The surface that this nanobody covered on its target, a pyrin domain-containing protein from Xenopus tropicalis, was made of helices and neighboring loops, including an extended stretch near the C terminus.

Target sequence: MGKTTWDALVLTLGNLPPEKFIMFKGKLNNFNVPGINRVTRSELEGKSVIDVADLLIRRYTKAKGIQVTLMVLAEIGEREACEELREALKGVEDYNEPMETADSMR

Starting nanobody: QVQLVESGGGLVQAGGSLRLSCAASGSLFSFLNVGWYRQAPGKQRDFLAVISFVGRTKYADSVKGRFTISRDNAKNTAYLQMNSLKVEDTAVYYCAANSLLESDEVYWGQGTQVTVSS

Predicted structure:
């Protein structure tokens, strides 16, 4: 039985102090990825860690949702949370990074 | 934008080892996937190894067991450890990097020459 991307996101975001989770949502609201609709304030207001983890996967897909999460965590000064997420993902296999296919680099 | 600079190439006898370095400029290194490629004269560029932004690795069958890719995010550097080198490993070695969140741009280094003598 392996862990999922969802499990790693929930664990990491759930370990944030409450004020840092509020900052996370605020930063996510202002985070832009070309070609993907920005996450709005209304989509984040009142949402739990579980809801936000679901939203990250639904909006960005698993691989991109992970990278968005890492970048937002770094922006709010949560370096330890970034490292915890990277560690949690070592055992996770329910997503593929595009670069894992050798030809996509060309 | 990211600039990549390879180093560590040179002349080595068959059976020997080299470690290549790929140093990245800028603050985005820890979010990049990094790969190593090589190209011998008159041949196509070959994939060797990749390490993802979370540290997962993949290798071409031709180098599996001999080459090891790694990264040190604190130093903005990726490495390729090459052991049991053969004459046919002679080539220019390139590192390359991309981010999932940018357009499909791949950043390439300038290359470093590796020459394996018998």

Residues are numbered sequentially along each chain, not by an antibody scheme. The structures and the effect of every mutation were inferred from computed predictions, and none was measured.

In the starting model, the binder's Phe31 in CDR1 and Phe53 in CDR2 lay against the target helix bearing Gln67 and Leu70. Leu101 in CDR3 reached the same helix and the target's own Phe31 and Val33, while framework residues met the C-terminal stretch. Each variant was compared with the working design, the best sequence up to that point.

The L100Y variant was predicted to bind the target worse than the starting design. Leu100 in CDR3 had rested on the target's Ala63, whereas tyrosine lay against Lys64 and Pro98. Elsewhere, the binder's Lys58 gained a salt bridge to target Glu100, and its Tyr37 lost contact with target Arg106. The larger, rigid ring may have been unable to settle where leucine did.

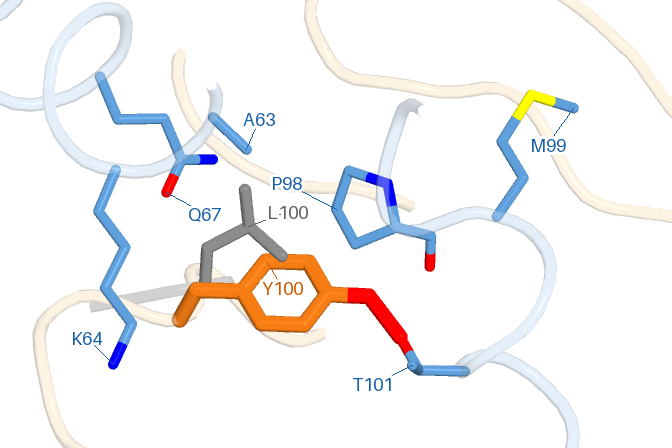
L100Y beside target Ala63, Lys64 and Pro98, with the old side chain in gray, the new one in orange and target residues in blue. In every panel, a dashed line is a polar contact in that particular model; the text follows the consensus of the predictions, so the two can differ.

The S52G variant showed greatly improved predicted binding and became the working design. Ser52 in CDR2 had made no steady contact, and glycine only grazed the target's Glu97 and Met99. The gains lay nearby: the binder's Asn33 formed a hydrogen bond to the backbone of target Pro98, and its Tyr37 packed against Thr101 and Ala102 in place of Arg106. Removing a side chain plausibly gave the target's C-terminal stretch room to lie closer.

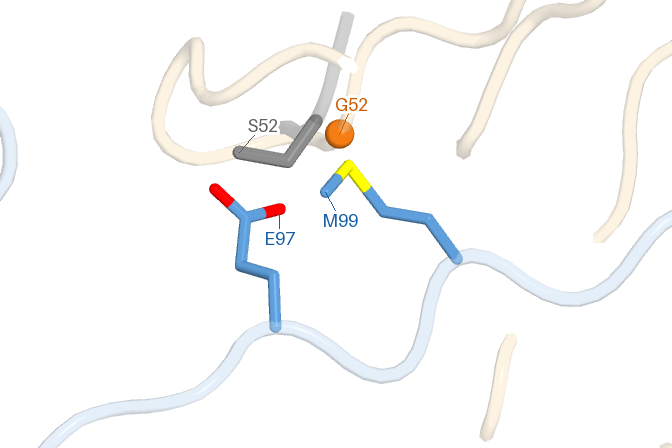
S52G with target Glu97 and Met99.

The computed verdict on V54S was unfavorable. Valine at this CDR2 position had packed against the target's Tyr95 and Glu97. Serine kept the backbone hydrogen bond to Glu97 and added one through its hydroxyl, but the packing disappeared. The new polar contact apparently could not replace the surface that valine had buried.

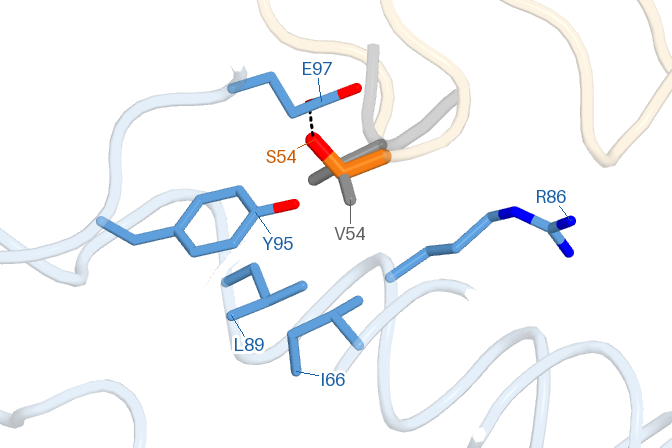
V54S with target Tyr95, Glu97 and their neighbors.

With V50L, the nanobody was expected to bind less well. Both residues at this CDR2 position touched the target's Met99. The binder's Lys58 now did so too, and its Arg56 gained a hydrogen bond to the backbone of target Lys90. These contacts did not explain the decline.

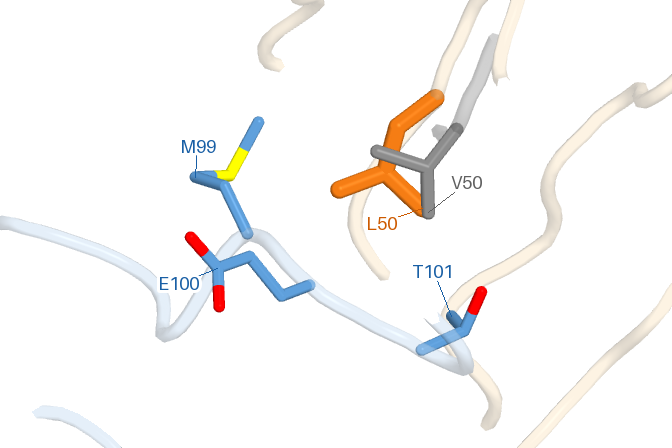
V50L with target Met99, Glu100 and Thr101.

The G55A variant showed reduced binding in the prediction. Alanine, like the CDR2 glycine it replaced, only brushed the target's Glu97. The added methyl group earned no contact, and it may have carried a small cost in loop geometry, since glycine adopts backbone angles that other residues find strained.

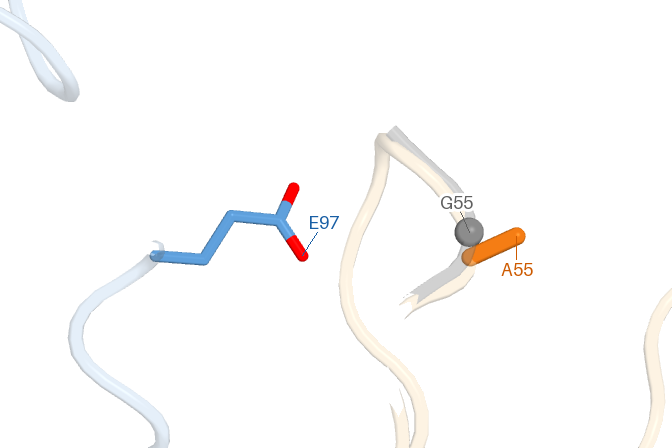
G55A with target Glu97.

F53W was judged strongly detrimental to predicted binding. Phe53 had packed against the target's Ile66, Gln67 and Leu70. Tryptophan kept Gln67 and Leu70, reached Pro98 and formed a hydrogen bond to Tyr95, but it lost Ile66. The backbone of the binder's Leu100 also lost its hydrogen bond to Gln67. The site seemed to fit phenylalanine closely, so that a larger ring disturbed its neighbors.

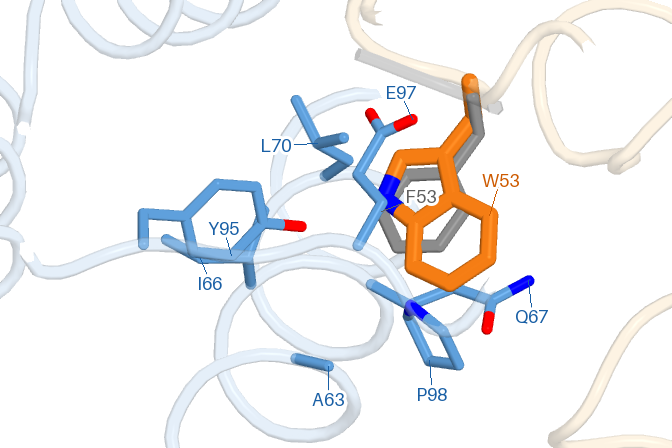
F53W with target Ile66, Gln67, Leu70, Tyr95 and Pro98.

The V54T variant was predicted to bind about as well as the working design and was not adopted. Threonine hydrogen-bonded to the target's Glu97 as serine had, but it also preserved valine's packing against Tyr95 and Glu97. Because threonine and valine share a branched shape, the comparison suggested that shape mattered more here than a hydroxyl.

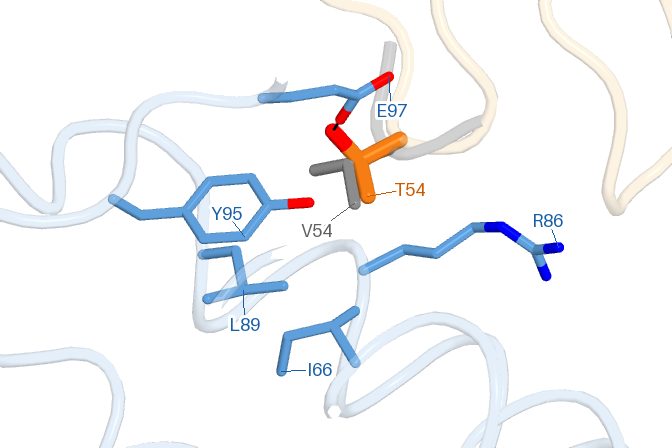
V54T with target Tyr95, Glu97 and nearby residues.

S30G showed weaker modelled binding. Ser30 in CDR1 had hydrogen-bonded to the target's Arg86 through both backbone and side chain, and glycine retained only the backbone interaction. The missing hydroxyl or a more flexible loop could have been responsible, and a new contact between binder Lys58 and target Met99 did not compensate.

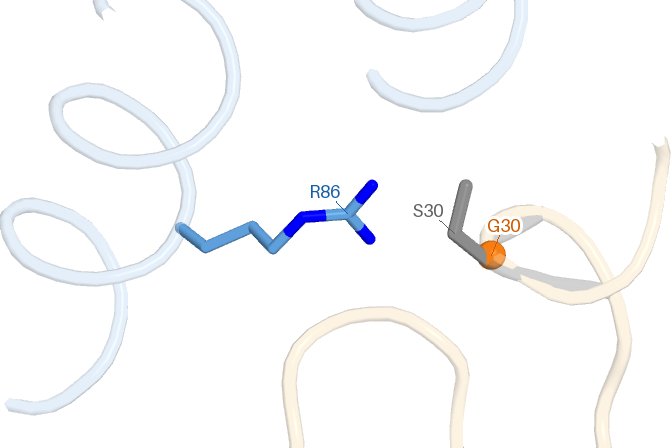
S30G with target Arg86.

For F31L, the computed effect was severely detrimental. Leucine still touched the target's Leu70 and Met71 and kept the backbone hydrogen bond to Gln67. A few contacts appeared elsewhere, including binder Leu28 against Met71, while the binder's Ser99 lost its hydrogen bond to Gln67. Having the same partners did not guarantee the same fit: the broad aromatic ring probably covered this hydrophobic patch more fully.

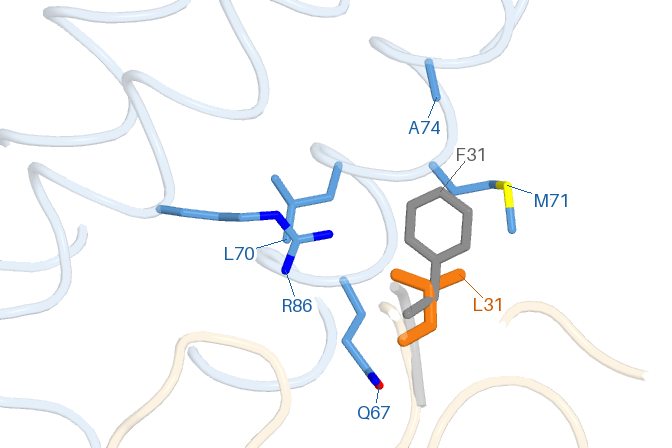
F31L with target Gln67, Leu70 and Met71.

The nanobody carrying S99T was predicted to bind worse. Ser99 in CDR3 had formed a hydrogen bond to the target's Gln67, which threonine scarcely reached. Branching next to the backbone may have turned the hydroxyl away, and the short side chain supplied no packing in exchange.

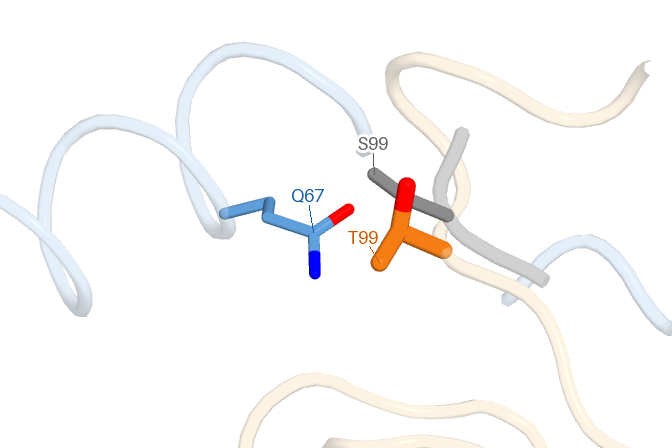
S99T with target Gln67.

The G55R variant showed essentially unchanged predicted binding, so glycine stayed. Arginine formed a salt bridge with the target's Glu83 but also came close to the positively charged Arg86. The attraction, which alanine could not offer, may have just offset this repulsion and the cost of replacing glycine.

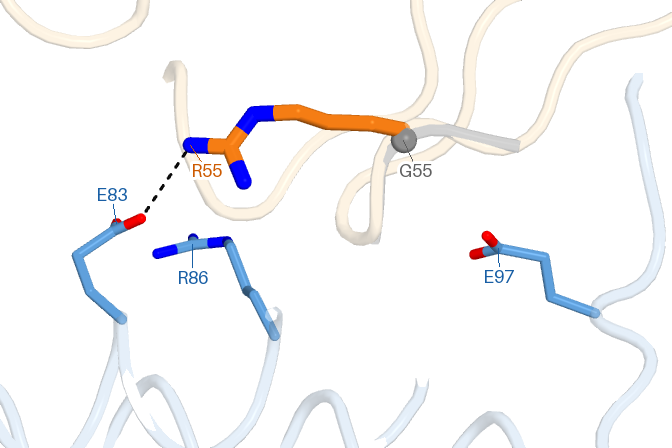
G55R with target Glu83, Arg86 and Glu97.

The prediction for F31Q was a large loss of binding. Glutamine held the backbone hydrogen bond to the target's Gln67 and still touched Met71, but it no longer packed against Leu70. A polar amide is a poor partner for such nonpolar side chains. Together with F31L, the result pointed to a need for both the bulk and the hydrophobicity of phenylalanine.

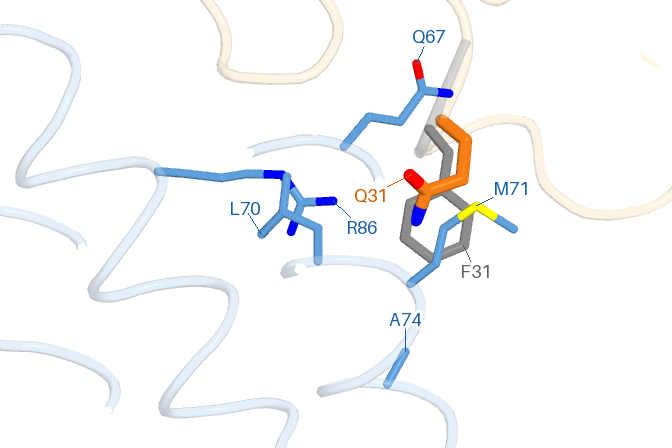
F31Q with target Gln67, Leu70 and Met71.

With S99L, the nanobody was expected to bind better, and the mutation joined S52G in the working design. Leucine gave up serine's hydrogen bond to the target's Gln67 and packed against that residue instead. The backbone of binder Leu101 gained a hydrogen bond to Gln67, and binder Arg56 gained packing against Glu97. Unlike threonine, leucine seemed long enough to lie along the glutamine while the loop backbone met its polar end.

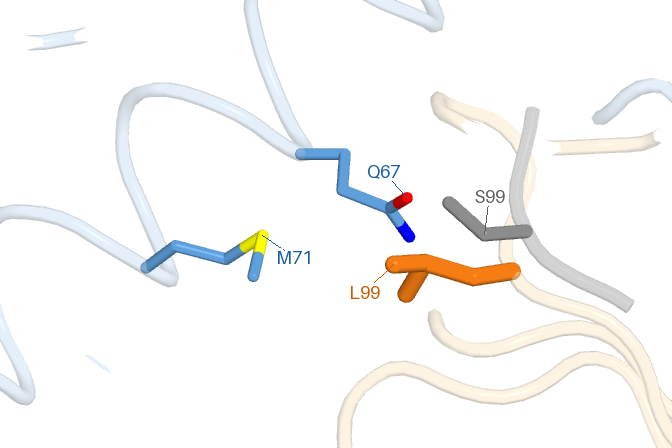
S99L with target Gln67 and Met71.

F53L showed sharply reduced predicted binding. Leucine retained the backbone hydrogen bonds to the target's Arg86 and Glu97 and still touched Gln67, but lost Ile66 and Leu70. In CDR3, the binder's Leu99 and the backbone of Leu101 also lost their contacts with Gln67. With a larger and a smaller residue both faring poorly, Phe53 appeared to fill its site and help position the adjacent loop.

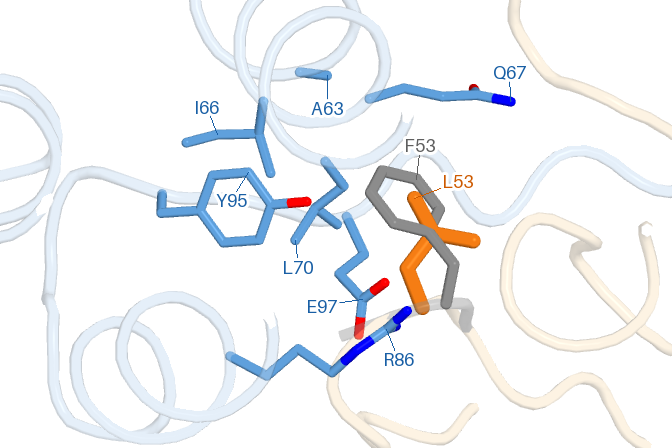
F53L with target Ile66, Gln67, Leu70 and surrounding residues.

The computed verdict on L99P was strongly unfavorable. Proline made a backbone hydrogen bond to the target's Gln67 but lost leucine's packing. The binder's Leu100 now packed against Gln67 and no longer hydrogen-bonded to it, and its Arg56 lost a backbone hydrogen bond to Glu97. Proline restricts the main chain and probably reshaped CDR3.

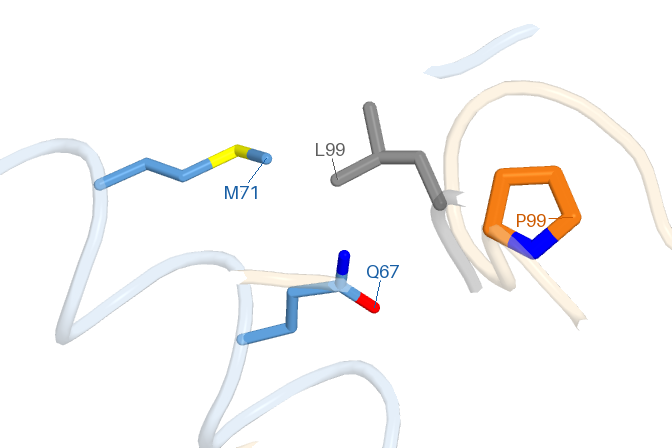
L99P with target Gln67 and Met71.

The R56F variant was predicted to bind better and became the working design, carrying S52G+S99L+R56F. Arg56 in CDR2 had hydrogen-bonded to the target backbone at Leu89, Val92 and Tyr95. Phenylalanine gave up those bonds, kept the packing against Tyr95 and Glu97, and extended it to Lys90 and Met99. The binder's Gly55 gained a backbone hydrogen bond to Glu97, although its Ser30 lost the side-chain bond to Arg86. Broader nonpolar contact apparently outweighed the polar losses, perhaps because exposed hydrogen bonds must compete with water.

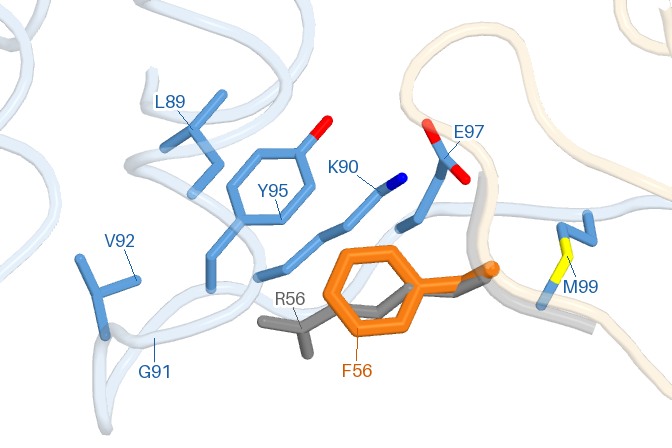
R56F with target Leu89, Lys90, Val92, Tyr95, Glu97 and Met99.

The L100S variant showed diminished binding in the model. By this stage Leu100 packed against the target's Ala63, Lys64 and Pro98, and its backbone hydrogen-bonded to Gln67. Serine made only glancing contact with this site. As with tyrosine, the hold on Ala63 was lost, suggesting that a medium-sized nonpolar residue fitted best.

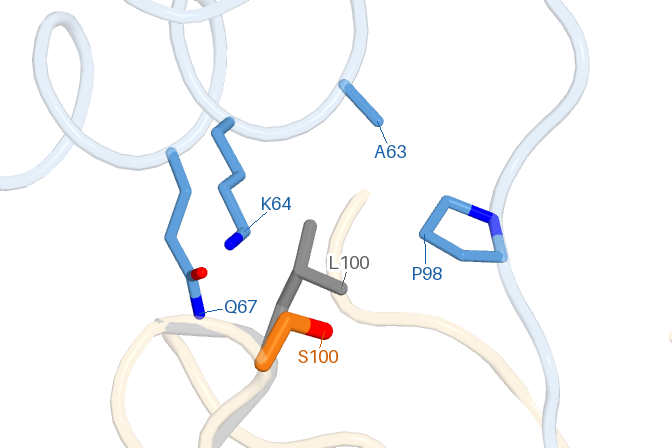
L100S with target Ala63, Lys64, Gln67 and Pro98.

V106Q was computed to be inconsequential and was not kept. Val106 in CDR3 had packed against the target's Met105, whereas glutamine only skimmed Thr101, Ala102 and Asp103. The Met105 contact, near the end of the target chain, therefore seemed to contribute little.

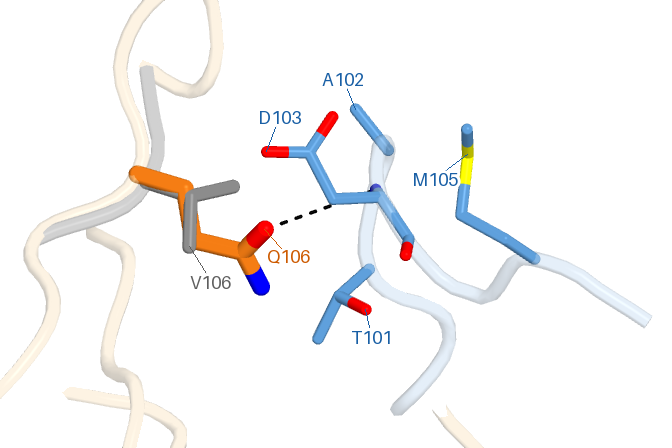
V106Q with target Thr101, Ala102, Asp103 and Met105.

The best design overall was S52G+S99L+R56F. It was predicted to bind far better than the starting nanobody, and its interface was modelled with confidence.

Final sequence: QVQLVESGGGLVQAGGSLRLSCAASGSLFSFLNVGWYRQAPGKQRDFLAVIGFVGFTKYADSVKGRFTISRDNAKNTAYLQMNSLKVEDTAVYYCAANLLLESDEVYWGQGTQVTVSS

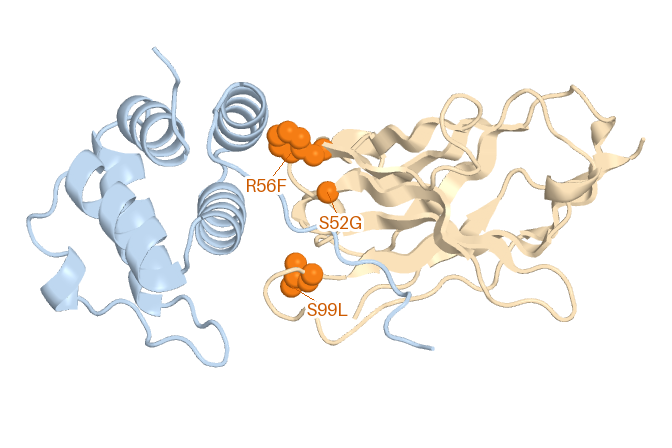
The final complex, with the target in pale blue, the binder in pale orange and the side chains that differ from the start as orange spheres.

Against this target, the predictions favored a close nonpolar fit along the helix running through Gln67. The binder's Phe31 covered target Leu70, Met71 and Ala74, and its Phe53 met Ile66, Gln67 and Leu70. Every replacement tried at either position was very costly. In CDR3, leucine was preferred at 99 and 100, with the loop backbone hydrogen-bonding to Gln67. Binder Leu101 also made broad contact, although it was never varied.

Along the target's stretch from Tyr95 to Met99, the predictions favored glycine at binder position 52, apparently for clearance, valine at 50, a branched valine or threonine at 54, and phenylalanine at 56. This arrangement let the CDR2 backbone hydrogen-bond to target Glu97. Serine was preferred to glycine at binder position 30, while position 55 tolerated arginine and position 106 tolerated glutamine, neither with a gain.

The predictions argued against resizing the phenylalanines at 31 and 53, placing proline or threonine at 99, adding alanine at 55, and shrinking the packed side chains at 54 and 100 to serine. An extra side-chain hydrogen bond or salt bridge was not enough to improve predicted binding, and the gains came with better packing and new hydrogen bonds involving the backbone.